Scientist: The target is a Bifidobacterium protein containing the putative catalytic core domain of the NTP pyrophosphohydrolase MazG.

Target sequence: MNKDKRHAVWRESIEKYGKTMQSIVCMEECSELIQAVSKRLRGKPDATDNLAEEMADVTICLYLLKEMYGITDAQLEEWIERKTARQSKRMQADDPFPKKEDK

Starting nanobody, numbered sequentially: QVQLVESGGGMVQPGGSLRLSCAASGFTFSDASMSWVRRAPGKGPEWVSSILVRIRLILYADSVKGRFTISRDNAKNTLYLQMNSLKPEDTALYYCAKIRHLSELPPKDWGQGTQVTVSS

A model of the two together, with the target as the first chain:
């Protein structure tokens, strides 16, 4: 199933179940991803498929949130670019003896 | 098999109170996030309230906030909805639902629900 057909299915789910219920489902899926990562950190991983499954669920949730709340890919890309540039600059400019008072 | 049985509905006057119960079985209730949904005559389903267990968050629709209280008793596998200051607009068939993953279909059988009728 191509990307456009997948998106059409998920857009239909918003109309069928409503924005509020789908938003709550997205919140629940994010909490399931948190749990999957926690299991890895504690040295008790489920099969690799469980983390990948939760990552896929959250990826779908990000698409749903964009559709429900009018967030564009361009808006997300702009934020990602800003955050990435800032992180790169921070790593290059780190002072081995930072002054806490100059925040 | 997930089973949810609602009870506690009835007829009350405006300003009255009711407490709805939802008896749950077929899943680990203490791990499940839960919702109340209602359907008024001739209308589609309307979300009322949810408990999200993993992030310990309780949410209400604006139309019921301050009047309704969602709660749960994990020892009895029971979800509750305390409804105070009832209005005619609250007249509906009330259902509880387990919040499901994206990969699961919504409950195809909502159950019968419990009827709440608010009229003078």
């Amino acid at each position: 199933m191509n990307k456009d057909k997948r998106h059409a299915v998920w857009r239909e789910s918003i109309e069928k179940y409503g924005k509020t219920m789908q938003s709550i489902v997205c919140m629940e899926e994010c909490s399931e991803l948190i749990q999957a990562v926690s299991k890895r950190l504690r040295g008790k991983p489920d099969a690799t498929d469980n983390l990948a499954e939760e990552m896929a669920d959250v990826t779908i949730c990000l698409y749903l949130l964009k559709e429900m709340y009018g967030i564009t890919d361009a808006q997300l890309e702009e934020w990602i670019e800003r955050k990435t540039a800032r992180q790169s600059k921070r790593m290059q400019a780190d002072d081995p003896f930072p002054k806490k008072e100059d925040k | 098999q997930v089973q949810l049985v609602e009870s506690g509905g009835g007829m009350v006057q405006p300003g009255g109170s009711l407490r709805l119960s939802c008896a749950a079985s077929g899943f680990t209730f203490s791990d499940a996030s839960m919702s109340w949904v209602r359907r008024a005559p001739g209308k589609g389903p309307e979300w009322v309230s949810s408990i999200l267990v993993r992030i310990r968050l309780i949410l209400y629709a604006d139309s019921v906030k301050g009047r309704f209280t969602i709660s749960r008793d994990n020892a009895k596998n029971t979800l509750y909805l305390q409804m105070n200051s009832l209005k005619p607009e609250d007249t509906a068939l009330y259902y509880c639902a387990k919040i499901r993953h994206l990969s699961e279909l919504p409950p195809k059988d909502w159950g019968q629900g419990t009827q709440v009728t608010v009229s003078s």

Colleague: Every structure and outcome here is a computed prediction, with no experiment to confirm it.

Scientist: In the binder's CDR2, I55 rests against target S31. Is it true that I55->Q impairs predicted recognition?

Colleague: Not true; modelled recognition stays steady. Glutamine hydrogen-bonds to target E28, S31 and the M27 backbone, while binder L59 loses target M27. Gains and losses may cancel, and the starting design remains the incumbent.

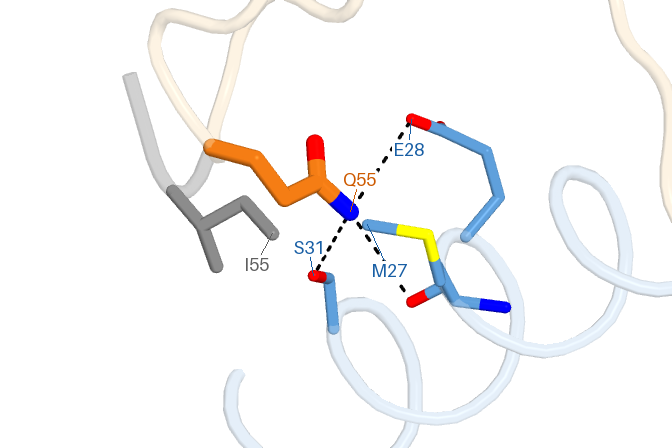
I55->Q near target M27, E28 and S31, with the old side chain gray, the new one orange and target residues blue. Throughout, dashed lines are the polar contacts of just the one model drawn; the text goes by what most predictions agree on, which may be fewer bonds.

Scientist: Binder S50, in CDR2, grazes target I24. Could S50->W give a tighter predicted hold?

Colleague: No, a looser hold is expected. The mutant cannot be placed reliably on the target, perhaps because tryptophan needs more room than this spot offers.

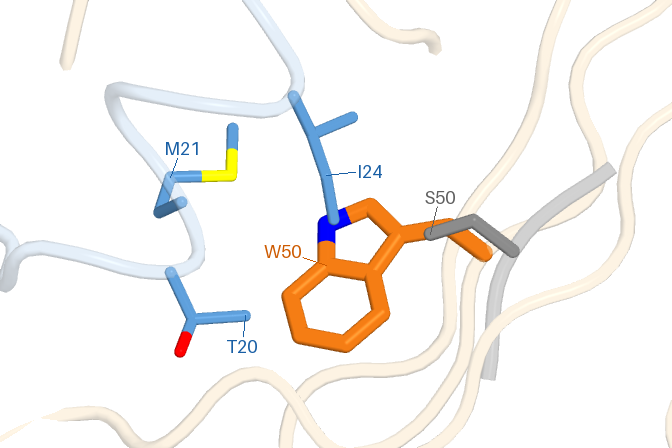
S50->W with target T20, M21 and I24.

Scientist: CDR2's L57 just brushes target M27. Tell me if L57->D compromises predicted binding.

Colleague: No, computed binding is intact. Aspartate makes no lasting contact, suggesting that this position contributes little. The incumbent stays.

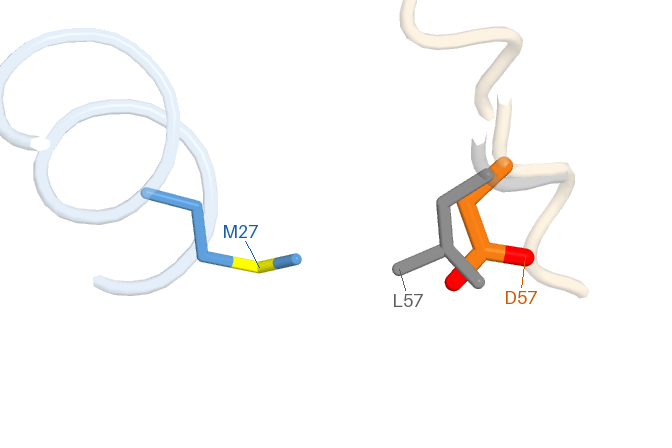
L57->D with target M27.

Scientist: In the binder's CDR3, P106 lies against target Y17. P106->L would impair modelled recognition. True?

Colleague: Not true; predicted recognition is about level, so the incumbent stands. Leucine has no stable partner, which suggests that the proline's contact is dispensable.

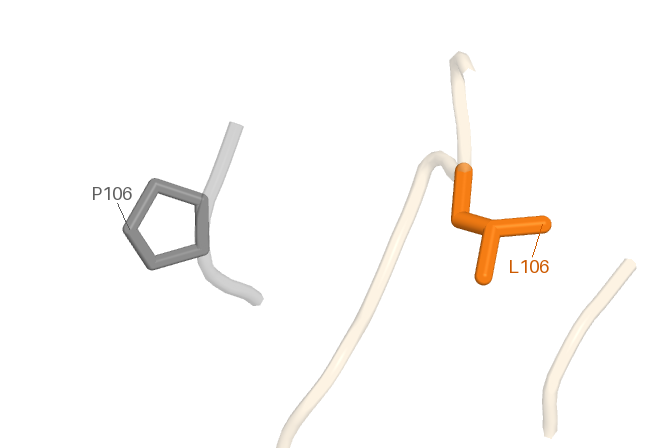
P106->L, with the old binder laid onto the new pose.

Scientist: Binder R54, in CDR2, forms a salt bridge with target E32 and, like I55, touches target S31. Could R54->K with I55->F tighten the predicted hold?

Colleague: No, the modelled hold stays similar, and the pair is not kept. Lysine only skims target S31 and Q35, without the bridge. Phenylalanine meets target M27 and S31, while binder L59 loses M27. This looks like an even trade.

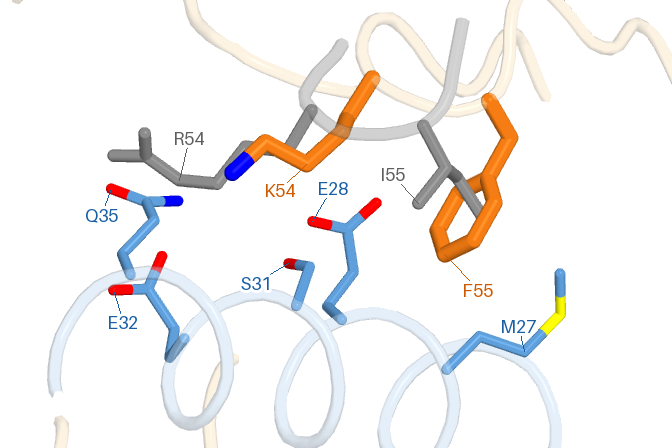
R54->K and I55->F with target M27, S31, E32 and Q35.

Scientist: In CDR3, I99 contacts target I24, V25 and E28. Binder L102 nestles among target W10, V25, E29, D57, I60 and C61, its backbone hydrogen-bonding to E29. Tell me if I99->V with L102->E compromises predicted binding.

Colleague: No, binding is predicted to be intact. Valine keeps the same partners, but glutamate retains only target W10. The contacts do not explain why this costs so little. The incumbent is unchanged.

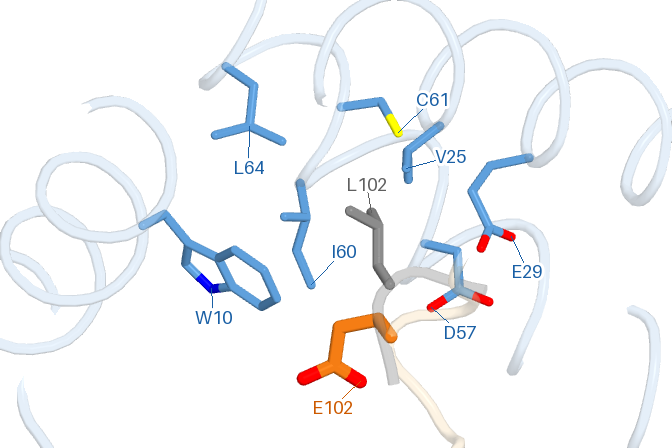
L102->E with target W10, V25, E29, D57, I60 and C61.

Scientist: CDR2's L59 leans on target M27. Suppose I say L59->Y impairs predicted recognition.

Colleague: True, modelled recognition is impaired, so leucine stays. No dependable arrangement of the complex emerges; the larger ring may fit poorly beside target M27.

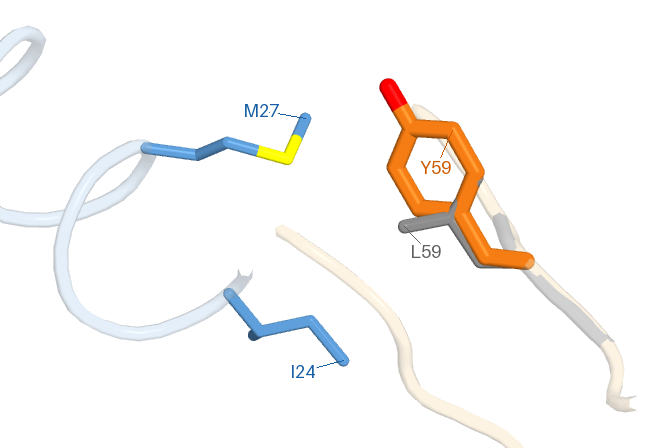
L59->Y laid onto the earlier design's pose, with target I24 and M27.

Scientist: Back to binder R54, which touches target S31 and pairs with E32. Could R54->K alone tighten the predicted hold?

Colleague: Yes, a tighter hold is computed, and this mutant becomes the incumbent. Lysine lies against target S31 and E32, and its backbone hydrogen-bonds to Q35. Binder P45 gains a backbone hydrogen bond to target T20, and binder I55 reaches target I34, while binder W47 and L59 lose target T20 and M27, respectively. The smaller side chain may let the binder settle differently, a benefit that I55->F apparently cancels in the earlier pair.

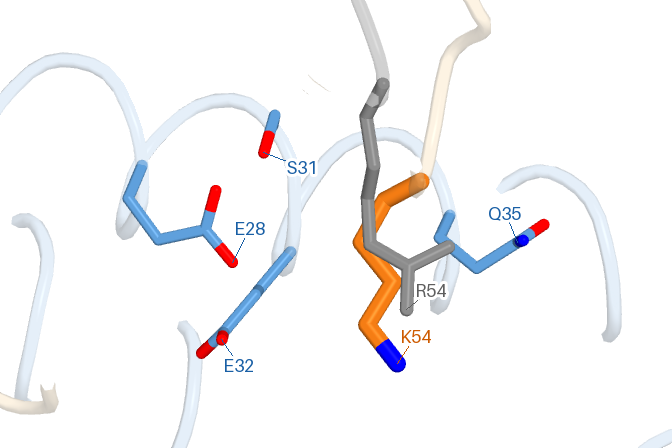
R54->K with target E28, S31, E32 and Q35.

Scientist: CDR3's S103 has no consistent target partner. Tell me if S103->L compromises modelled binding.

Colleague: Yes, predicted binding is compromised, so serine stays. Leucine reaches target I60, binder W47 regains target T20, and binder K54 forms salt bridges with target E28 and E32. However, the recently gained hydrogen bonds to target T20 and Q35 disappear, along with the I34 contact. Accommodating leucine may shift the whole binder unfavorably.

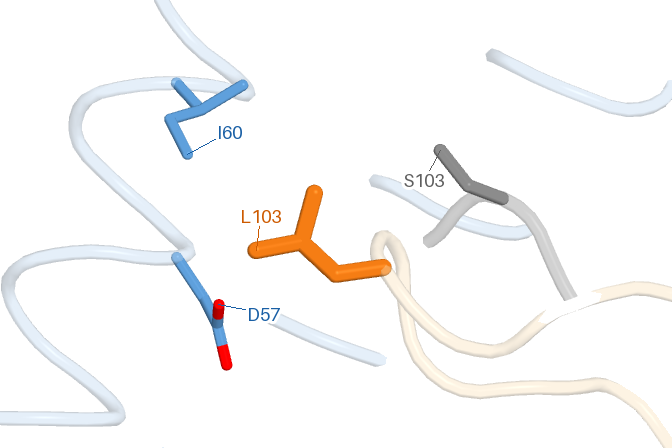
S103->L near target D57 and I60, with the old binder laid onto the new pose.

Scientist: CDR2's L52 sits against target M27, and CDR3's L105 grazes target Y17. L52->H with L105->G would impair predicted recognition. True?

Colleague: Not true; recognition is expected to improve, and both substitutions enter the incumbent. Histidine keeps target M27 and adds packing and a hydrogen bond with E28, while glycine makes no lasting contact. A polar partner for that carboxylate plausibly helps, but neither substitution is tested alone, so the credit cannot be assigned.

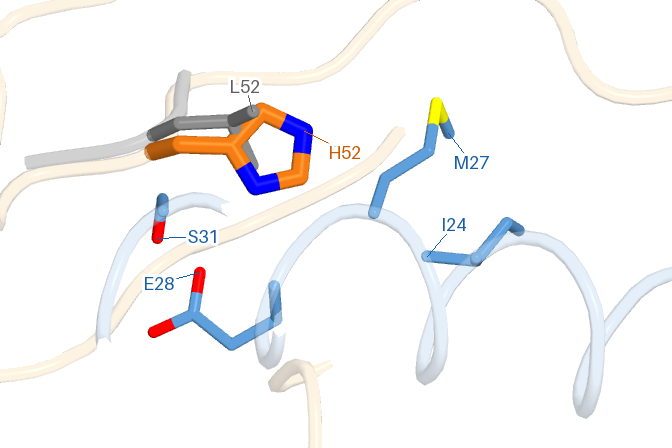
L52->H with target I24, M27, E28 and S31.

Scientist: Binder S33, in CDR1, hydrogen-bonds to target E28. Could S33->K give a tighter modelled hold?

Colleague: No, the predicted hold is far looser, with no trustworthy placement of the binder. Lysine's charge suits glutamate, but its length probably crowds a site where serine fits. Serine stays.

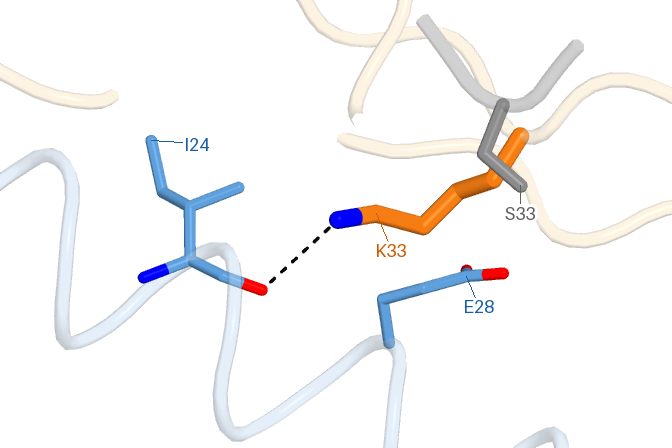
S33->K with target I24 and E28.

Scientist: Binder P106 still touches target Y17. Tell me if P106->G compromises computed binding.

Colleague: No, predicted binding is intact. Glycine gives up the contact, but binder R100 now meets target Y17, possibly compensating. The incumbent stands.

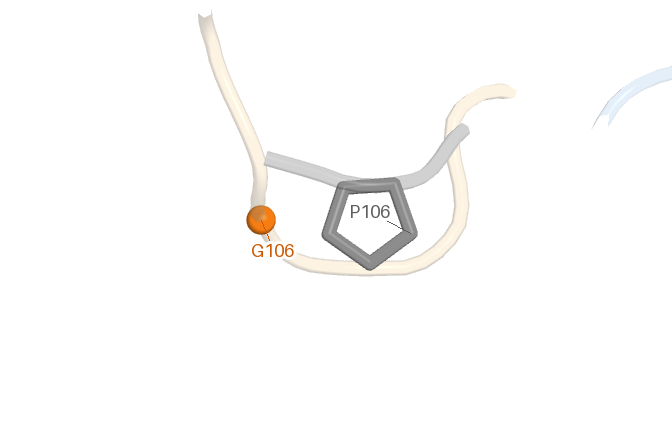
P106->G, with the old binder superimposed on the new pose.

Scientist: Binder K54 lies against target E32 and Q35, with a backbone hydrogen bond to Q35. Is it true that K54->L impairs predicted recognition?

Colleague: True, modelled recognition suffers, and lysine stays. Leucine touches only target E32. A greasy side chain probably suits this acidic, polar patch less well than a flexible, positive one.

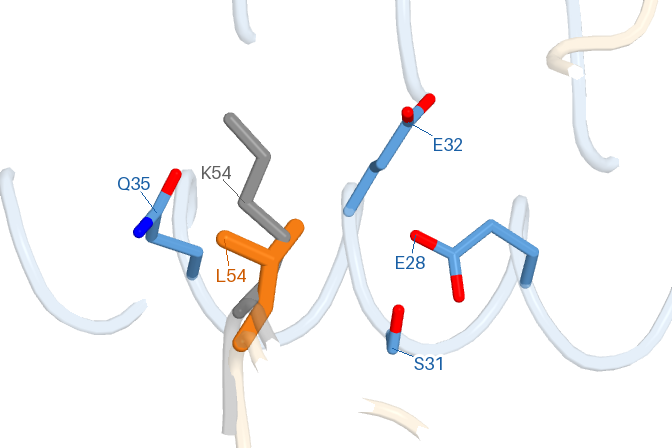
K54->L with target E28, S31, E32 and Q35.

Scientist: CDR3's K108 makes no persistent target contact. Could K108->L tighten the predicted hold?

Colleague: Yes, the modelled hold is tighter, making this mutant the incumbent. Leucine settles against target M21 and I24, likely covering hydrophobic surface that suits lysine poorly. Binder P107 gains target M21 and V25, and binder I99 picks up target V25 as binder L102 releases it.

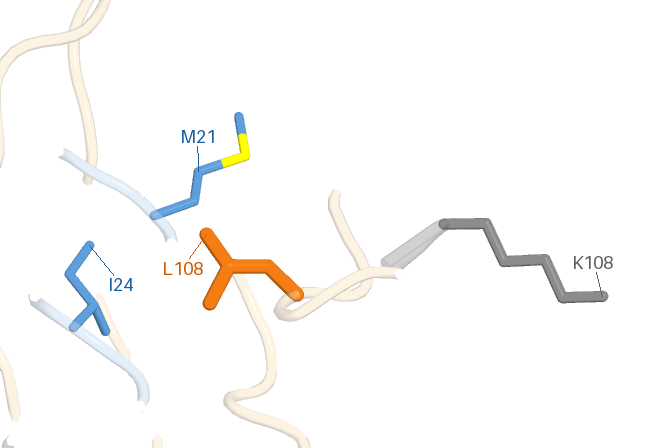
K108->L near target M21 and I24, with the old binder laid onto the new pose.

Scientist: Binder S103 now brushes target W10. Tell me if S103->G compromises predicted binding.

Colleague: No, computed binding is about the same, so the incumbent remains. Glycine also brushes target W10, and binder L102 gains target C61. Given the leucine result, this position seems to prefer small residues.

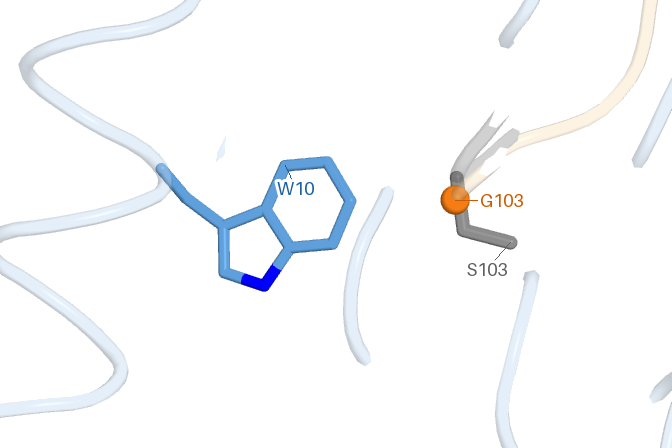
S103->G with target W10.

Scientist: CDR3's P107 rests on target Y17, M21 and V25. P107->T would impair modelled recognition. True?

Colleague: True, predicted recognition is impaired, and proline stays. Threonine keeps target Y17 and V25 but loses M21, although binder P45 and L102 gain target M21 and V25, respectively. Proline's rigid, nonpolar ring may both shape the loop and fit this patch better.

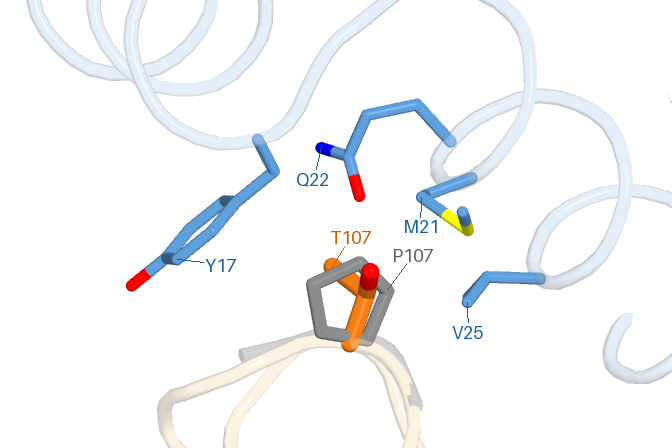
P107->T with target Y17, M21, Q22 and V25.

Scientist: Binder I55 contacts target S31 and I34, and binder L108 contacts target M21 and I24. Could I55->L with L108->Y tighten the predicted hold?

Colleague: No, a far looser hold is expected, and neither is kept. Binder L55 retains both partners, but Y108 keeps only target M21. Binder K54 loses the salt bridge it has with target E32 in the incumbent, and binder W110 loses target M21. Tyrosine's bulk may be disruptive, though either substitution could be responsible.

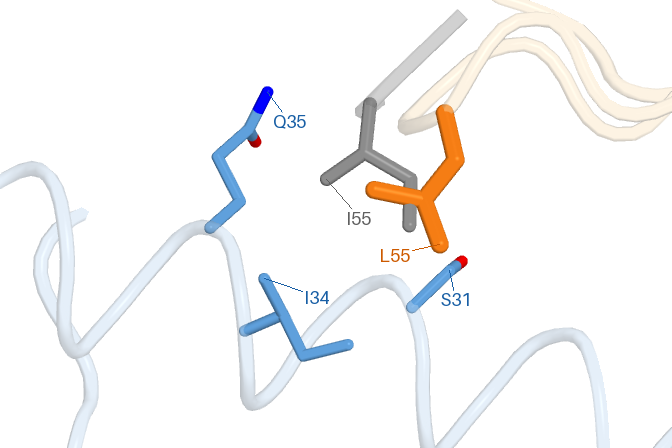
I55->L with target S31, I34 and Q35.

Scientist: CDR3's R100 only skims target V25 and E28. Tell me if R100->M compromises modelled binding.

Colleague: No, predicted binding is intact, and the incumbent stays. Methionine skims the same residues, while binder L102 gains target C61 and binder P107 gains target Q22. The positive charge seems unnecessary here.

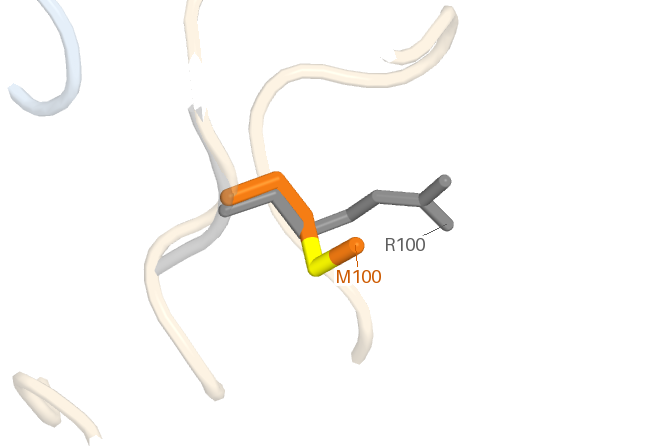
Close-up of R100->M in the binder.

Scientist: Which design comes out best overall?

Colleague: The one carrying L52->H, R54->K, L105->G and K108->L. It is predicted to bind far better than the start, and its interface is modelled with confidence.

Final sequence: QVQLVESGGGMVQPGGSLRLSCAASGFTFSDASMSWVRRAPGKGPEWVSSIHVKIRLILYADSVKGRFTISRDNAKNTLYLQMNSLKPEDTALYYCAKIRHLSEGPPLDWGQGTQVTVSS

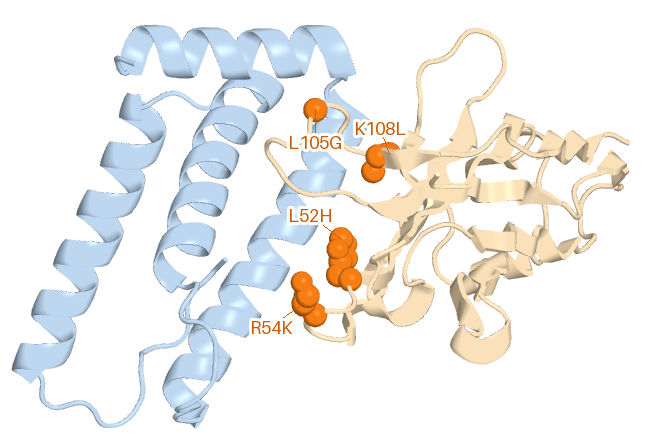
The final complex, with the target pale blue, the binder pale orange and side chains that differ from the start as orange spheres.

Scientist: What does this target want from a binder?

Colleague: The predictions favor matching two neighboring patches on its helical surface. The largely hydrophobic one, target Y17, M21, I24 and V25, suits proline at binder 107 and leucine at 108, supported by binder I99 and framework W47 and W110. Framework P45 holds nearby target T20.

At the polar patch, target E28, S31, E32 and Q35, they favor a small hydrogen-bonding serine at binder 33 and lysine over arginine or leucine at 54. Binder H52, favored together with G105, hydrogen-bonds to target E28, and binder H101 to target E32. Isoleucine at binder 55 covers target S31 and I34. Binder L102 touches a broad area, yet tolerates glutamate alongside I99->V, so extensive contact need not mean importance.

Binder positions 57, 100 and 106 appear forgiving. The predictions disfavor lysine at 33, large aromatics at 50 or 59, leucine at 103, threonine at 107, and I55->L combined with L108->Y.